A binder for this site had to cover aromatic side chains on the target's helices while also accommodating the acidic and polar groups around them. Burying a ring is generally favourable, but burying a charge without a partner is costly. The target was a YgiT-type zinc finger protein from Rhizorhabdus, possibly just one domain of it.

Target sequence: MAVKGRRLMNRPGIGSNTTTAILKCSSCGFESEVRMGTLMPPDQIDRKFIQRGWRIDPNKCPTCAAKPKESPMATTPSPGATKAFGKIFALLSQHFDTENGRYVTGWDDGKIAKETGMAPDVVIEFRRESFGEIREPAELALIRADINSLEQLDREHRSTVATEIAGLRGRLAEATKKLGIPA

Starting design, a 69-residue minibinder: SFNLFKKLIKEGSKNSRIGFFAQIYYSVFLNYVPEDDDEDKQFEKFEKWMEEKFPKVFKRMKKKIKELQ

Computed backbone of the complex, before any changes:
Amino acid sequence: MAVKGRRLMNRPGIGSNTTTAILKCSSCGFESEVRMGTLMPPDQIDRKFIQRGWRIDPNKCPTCAAKPKESPMATTPSPGATKAFGKIFALLSQHFDTENGRYVTGWDDGKIAKETGMAPDVVIEFRRESFGEIREPAELALIRADINSLEQLDREHRSTVATEIAGLRGRLAEATKKLGIPA
Amino acid sequence: SFNLFKKLIKEGSKNSRIGFFAQIYYSVFLNYVPEDDDEDKQFEKFEKWMEEKFPKVFKRMKKKIKELQ
Repeated sequence: MAVKGRRLMNRPGIGSNTTTAILKCSSCGFESEVRMGTLMPPDQIDRKFIQRGWRIDPNKCPTCAAKPKESPMATTPSPGATKAFGKIFALLSQHFDTENGRYVTGWDDGKIAKETGMAPDVVIEFRRESFGEIREPAELALIRADINSLEQLDREHRSTVATEIAGLRGRLAEATKKLGIPA
Repeated sequence: SFNLFKKLIKEGSKNSRIGFFAQIYYSVFLNYVPEDDDEDKQFEKFEKWMEEKFPKVFKRMKKKIKELQ
């Protein structure tokens, strides 16, 4: 729904739904958003954007509204990035089981990246740091542990055989010396 | 509190990794409802909600924010 170059969006909230006002720059297409706990009059919504440096009617972002020689330093995320990152969190909270370190069936980092338009590495890094690592199912972990145990046993057997061979070679050397037989 | 996120975003302009995590956590905070005129009270509500619903995620988030400072 759009009103005077704004659109409203219901966003799945972290405790309840929110309504978000989104404003698009008429010059460069940059989007910014304001969350509303309750519906606000249009003038109040406009004032929030003006406080962020926007010009209204025509709608211009702070960069486009500013004088050309003065470059404001961007210290806040773009509204588009904010939306995408919020969606990453929502999808992870819905589909990733932090306790078991597993996605529900049909989901993976790649699908979240596709759904949000974000690079897979962004999703992977956020999941890793905030939700946790992907862990092997217990059955696969047990199989891997058995393989590791057998590899360790194999190494121990090889070491034992090598020690016995060295011992026998020592006995042979001593016997040939004692009998006066050339090595 | 809320000014902490703004500070971390500023530092993120110098370090892409700080900026990455600050951006994500600030985005999570911005999606929180209900909105409050007092941003510190809004942040307290967000913290209580995160502790209740996502305690393990919230612990990791808080640890990461401390590391970024």

All structures and binding effects here were computed, not measured, and may be mistaken. Each step applied a pair of changes to the binder and compared the result with the reference, the best design up to that point.

Step 1 was G19A/I24V, both in the binder's second helix. Gly19 had no steady contact with the target, while Ile24 lay against the target's Phe85 and Phe126. The model estimated that the pair diminished binding. The variant could not be placed reliably, so its contacts were unknown. Valine is one carbon shorter than isoleucine and may have filled the space by the rings less well, though the alanine could also have contributed.

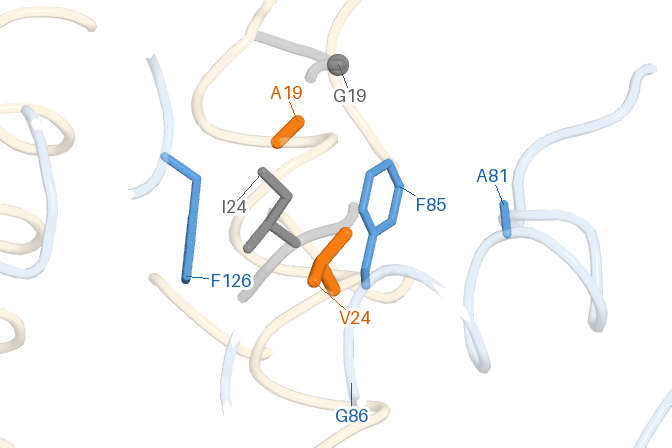
G19A/I24V overlaid on the earlier pose near the target's Phe85 and Phe126, with old side chains in gray, new ones in orange and target residues in blue. Dashes in these pictures mark polar contacts in a single prediction; only those that persist from model to model count as bonds in the text.

Step 2 was I9L/F21Y. Ile9, in the first helix, made no lasting target contact, and Phe21, in the second, rested on the target's Glu125 and Glu129. Binding-wise, the variant was predicted to be impaired. No dependable pose emerged. The added hydroxyl may have been awkward to accommodate beside the glutamates, or leucine may have altered the binder's own packing.

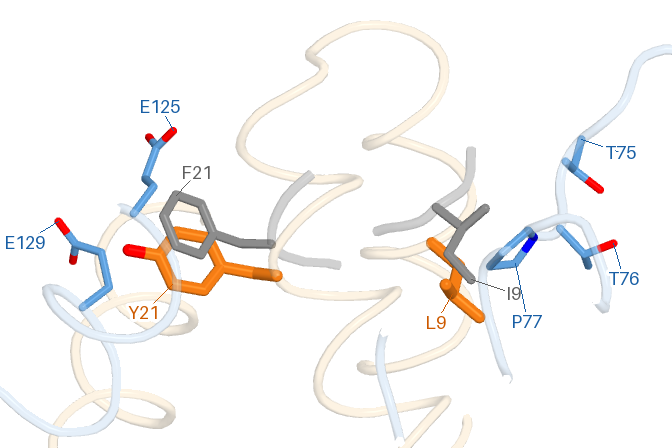
I9L/F21Y overlaid on the earlier pose, with the target's Thr75, Pro77, Glu125 and Glu129.

Step 3, F20L/L30H, altered both ends of the second helix. Phe20 touched the target's Val122 and Glu125, and Leu30 touched its Thr82. Judged against the reference, the pair conferred diminished binding in the prediction. Its position on the target was uncertain. One change shrank a hydrophobic side chain and the other introduced a polar ring, so either could have weakened a nonpolar contact.

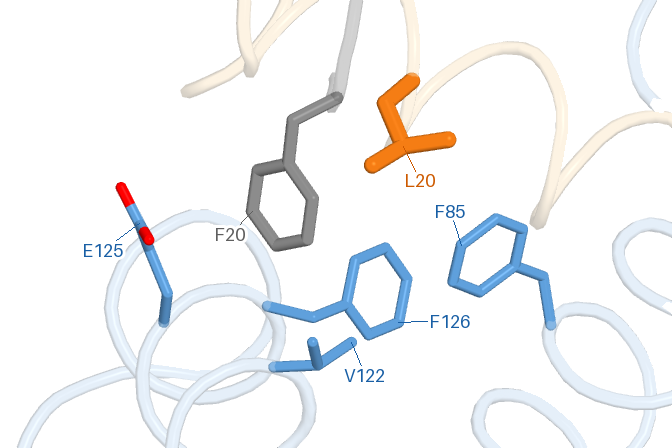
F20L overlaid on the earlier pose, among the target's Phe85, Val122, Glu125 and Phe126.

Step 4 was I9Y/R17M. Ile9 had no steady partner on the target, whereas Arg17, in the second helix, formed a salt bridge with the target's Glu125. The calculation suggested that these changes reduced binding, and it gave no trustworthy complex. Methionine cannot pair with a carboxylate, which offered a plausible cause, but the bulky tyrosine was not tested separately.

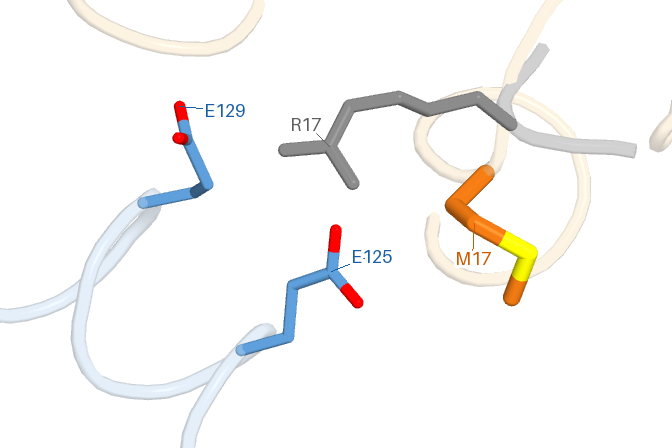
R17M overlaid on the earlier pose, beside the target's Glu125 and Glu129.

Step 5 was I24V/S27N. Ile24 met the target's Phe85 and Phe126, and Ser27, a turn further along, met its Thr82 and Phe85. Predicted binding was impaired, again without a reliable pose. Asparagine may have crowded a spot suited to a small residue. Valine at position 24 had now appeared in two unfavourable pairs, which cast suspicion on it without isolating it.

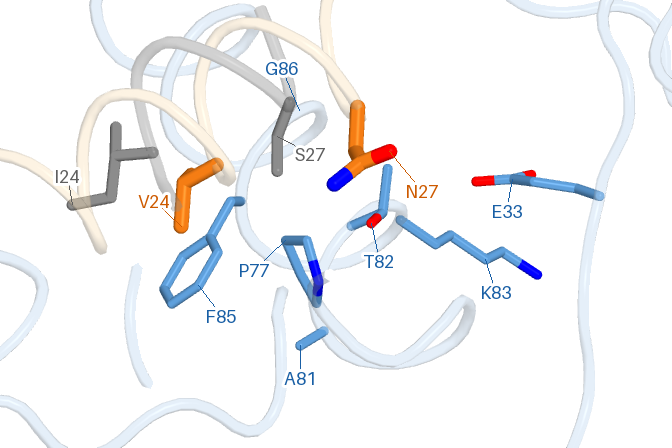
I24V/S27N overlaid on the earlier pose, with the target's Thr82, Phe85 and Gly86.

Step 6 was F21M/F29L, both in the second helix. Phe21 lay over the target's Glu125 and Glu129, and Phe29 had no regular target contact. Against the reference, the pair conferred greatly improved binding in the model, and the variant became the new reference. Met21 retained the contact with Glu129, Leu29 still had none, and the pose shifted. The binder's Asn31 and Tyr32 reached the target's Gly86, with Tyr32 hydrogen bonding to its backbone. The binder's Tyr25 left the target's Phe126, and its Arg60 left Ser130. Replacing rigid rings with slimmer side chains may have let the helix settle differently, though neither change could be credited alone.

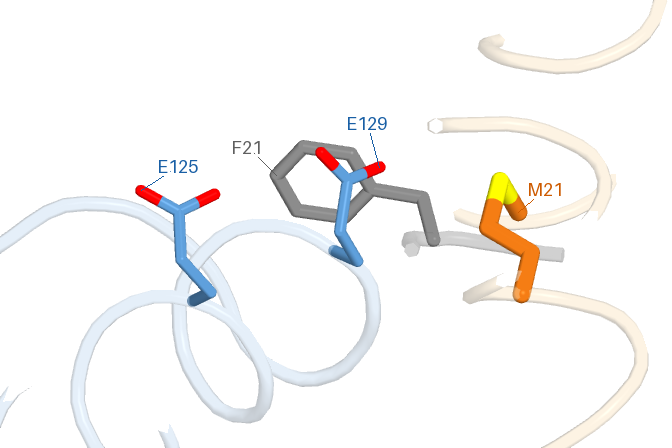
F21M beside the target's Glu125 and Glu129.

Step 7 was Y26S/K56L. Tyr26, in the second helix, leaned on the target's Pro77, and Lys56, in the fourth, formed a salt bridge with its Glu99. The model estimated that the pair sharply diminished binding. No binding geometry could be trusted. Aromatic rings stack well on proline, and serine offers little substitute, while leucine has no charge to pair with glutamate. Either loss might have been responsible.

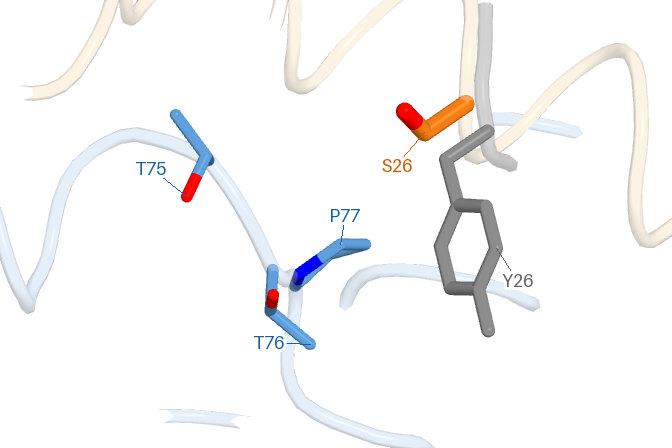
Y26S overlaid on the earlier pose, near the target's Thr75, Thr76 and Pro77.

Step 8 was G19E/V28D. In the second helix, Gly19 grazed the target's Ala74 and Val28 sat against its Phe89. Binding-wise, the variant was computed to be severely impaired, and its placement was unresolved. Aspartate would have pressed a charge against an aromatic ring, probably at a high cost in lost hydration. Both changes also added negative charge near a site already bearing glutamates.

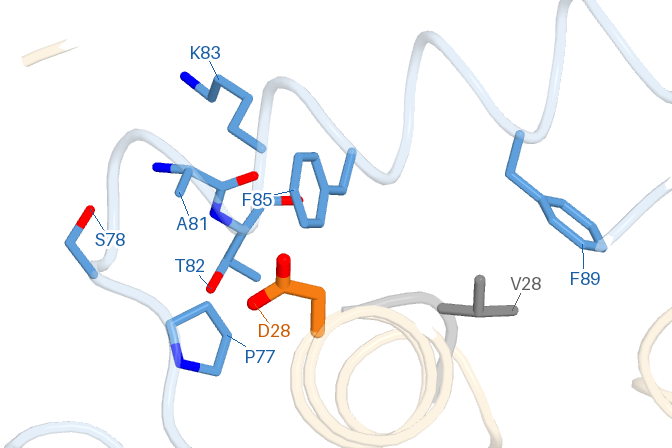
V28D overlaid on the earlier pose, with the target's Thr82, Phe85 and Phe89.

Step 9, R60Y/K64L, concerned the fourth helix. Arg60 hydrogen bonded to the backbone of the target's Arg128 and touched its Phe131 and Gly132. Lys64 lay along the target's Glu129 and formed a salt bridge with it. Relative to the reference, the pair conferred much weaker predicted binding. The model found no convincing pose. Removing both positive charges probably left this acidic end of the target helix without good partners.

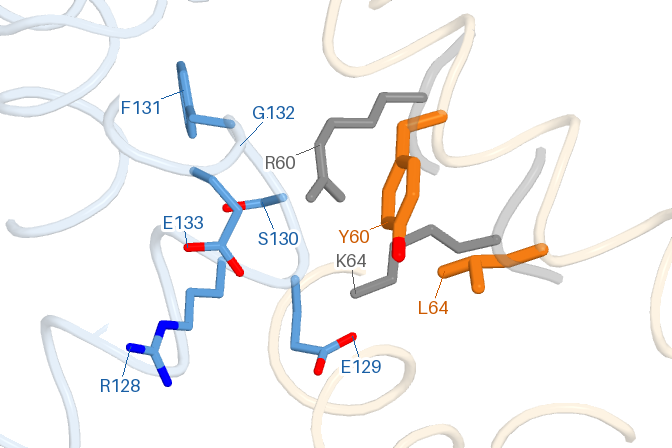
R60Y/K64L overlaid on the earlier pose, with the target's Arg128, Glu129, Phe131 and Gly132.

Step 10 was G19L/K56R. Gly19 only brushed the target's Ala74, and Lys56 paired with its Glu99. The model estimated a large loss of binding and could not dock the variant with assurance. Arginine kept the charge, so the known contacts did not explain this. Its broader tip may have fitted poorly, or leucine may have been unsuitable beside the target loop.

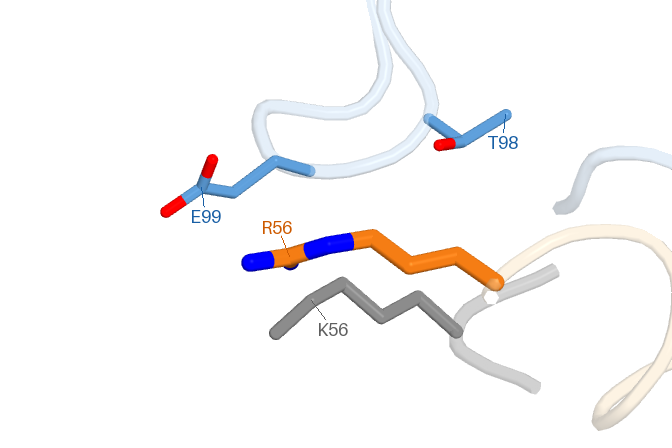
K56R with the target's Thr98 and Glu99.

Step 11 was Y32F/F54H. Tyr32, in the second helix, touched the target's Gly86 and hydrogen bonded to its backbone. Phe54, in the loop before the fourth helix, touched the target's Phe89 and Ser93. Predicted binding was improved, and this variant became the reference. Phe32 gave up the hydrogen bond but contacted both Gly86 and Phe89, while His54 kept Phe89 and lost Ser93. Fuller nonpolar coverage of Phe89 may have outweighed the hydrogen bond, although histidine could also have helped.

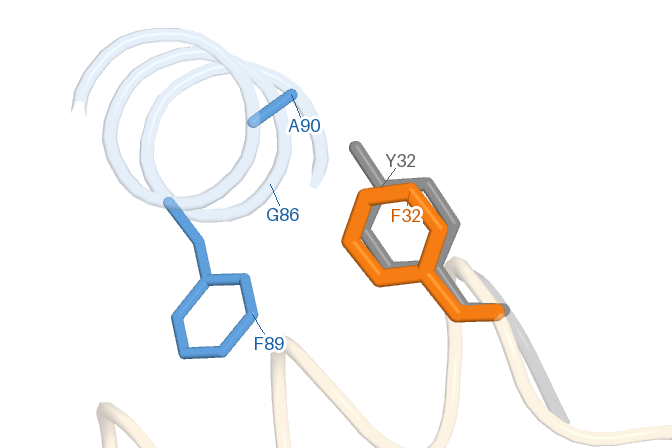
Y32F, with the old binder overlaid on the new pose, near the target's Gly86, Phe89 and Ala90.

Step 12 was G12S/R17K. Gly12, in the loop after the first helix, had no steady target contact. Arg17 touched the target's Cys28 and formed salt bridges with its Glu125 and Glu129. Judged against the reference, the pair conferred essentially no change in predicted binding and was not carried forward. Ser12 skimmed the target's Pro72 and Met73, and Lys17 kept only the bridge to Glu129. The binder's Ile24, Tyr25 and Tyr26 gained contacts with the target's Glu129, Ser130 and Thr75 respectively, while its Phe20 lost Thr63. Gains and losses may have cancelled, with lysine supplying enough positive charge.

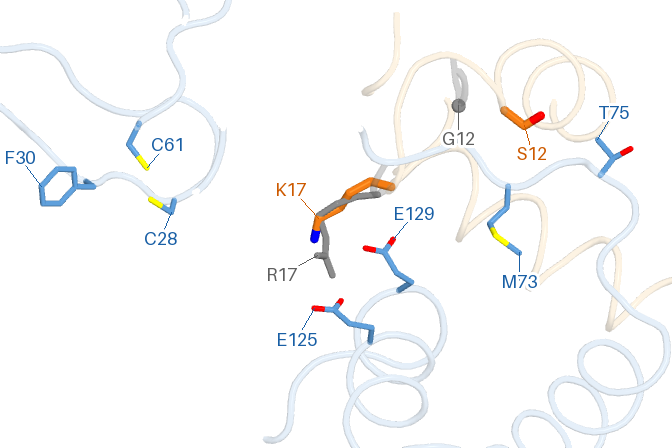
G12S/R17K with the target's Cys28, Met73, Glu125 and Glu129.

Step 13 was G19Q/Y25M, both in the second helix. Gly19 had no consistent contact in this reference, and Tyr25 only lightly met the target's Glu129 and Ser130. The model estimated that the pair boosted binding, so it became the reference. Gln19 just reached the target's Ala74 and Thr75, Met25 had no steady contact, and the binder's Arg17 lost the target's Cys28 and Glu125. These contacts did not explain the gain. Glutamine favours a helix more than glycine does, but so do alanine, glutamate and leucine, which had appeared here in unfavourable pairs. Their partner changes may have masked a benefit, or Met25 may have mattered more.

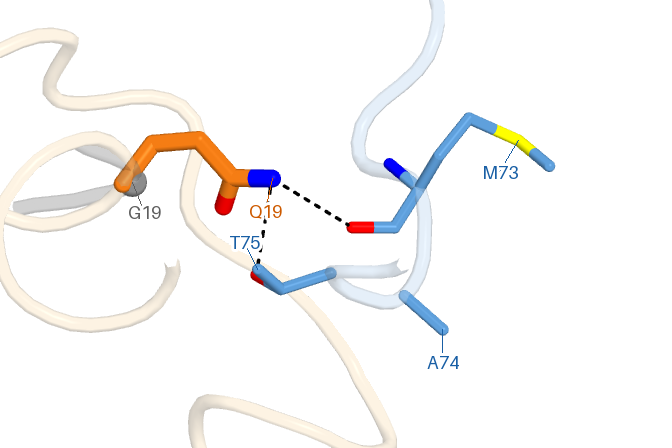
G19Q near the target's Met73, Ala74 and Thr75.

Step 14 was I9F/R60V. Ile9 now grazed the target's Ala74 and Thr75, and Arg60 lay against its Phe131 and Gly132. Binding-wise, the variant was predicted to be strongly impaired. Phe9 made no steady contact, Val60 touched the target's Ser130 and Phe131, and the pose moved. The binder's Gln23 lost the target's Thr75, and its Lys64 lost the salt bridge to Glu129. Short, uncharged valine may have failed to hold the fourth helix in place, although every replacement of Ile9 had also accompanied a predicted decline.

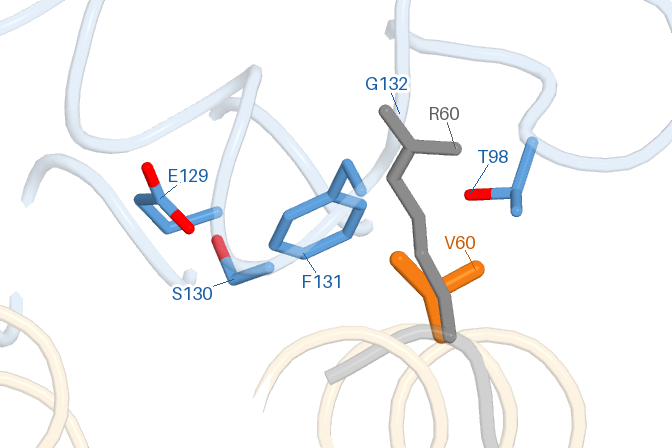
R60V, with the old binder overlaid on the new pose, near the target's Glu129, Ser130, Phe131 and Gly132.

Step 15 was M21W/K64P. Met21 rested on the target's Glu129. Lys64 touched and formed a salt bridge with that same glutamate, and hydrogen bonded to the backbone of the target's Arg128. Compared with the reference, the pair conferred greatly diminished binding in the model, with no credible pose. Proline would have removed those polar interactions and likely disrupted the fourth helix, while tryptophan put a large ring where flexible methionine had been accommodated.

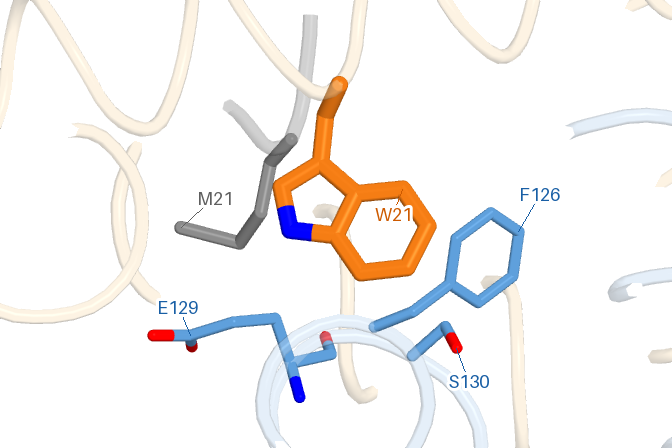
M21W overlaid on the earlier pose, with the target's Phe126, Glu129 and Ser130.

The best design overall came from step 13 and carried G19Q/F21M/Y25M/F29L/Y32F/F54H. It was predicted to bind far better than the starting design, and its interface was modelled with confidence.

Final sequence: SFNLFKKLIKEGSKNSRIQFMAQIMYSVLLNFVPEDDDEDKQFEKFEKWMEEKHPKVFKRMKKKIKELQ

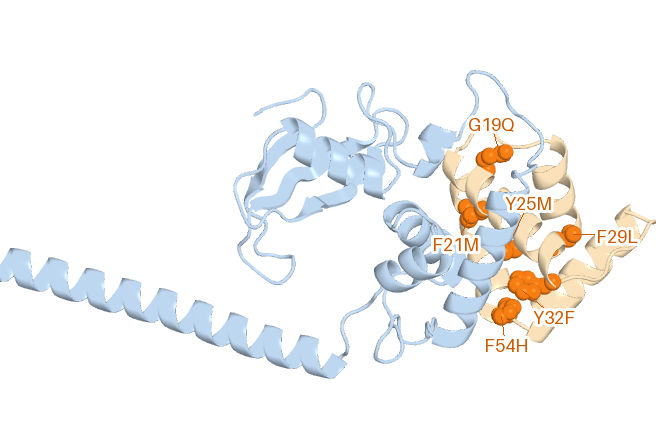
The final complex, with the target in pale blue, the binder in pale orange and the side chains that differ from the start as orange spheres.

Because the changes came in pairs, the preferences at individual positions remained inferences. The predictions favoured a largely nonpolar second helix over the target's aromatic residues. The binder's Phe20 and Ile24 covered the target's Phe85 and Phe126, with a small Ser27 beside Thr82 and Phe85. Its Val28, Phe32, Trp49, Met50, His54 and Val57 surrounded the target's Phe89. At the margin, the binder's Tyr26 and Leu30 met the target's Thr76 and Thr82, and its Asn31 hydrogen bonded to the Thr82 backbone.

Around this core, the predictions favoured long, positively charged binder residues: arginine or lysine at 17 and Lys64 for the target's Glu129, Lys56 for its Glu99, and Arg60 over its Phe131 and Gly132. They favoured flexible methionine over an aromatic ring at binder position 21, and keeping Ile9. They argued against shrinking the binder's hydrophobic contacts at 20, 24 and 26, placing a charge against the target's Phe89, neutralising the basic rim, or putting proline in the fourth helix.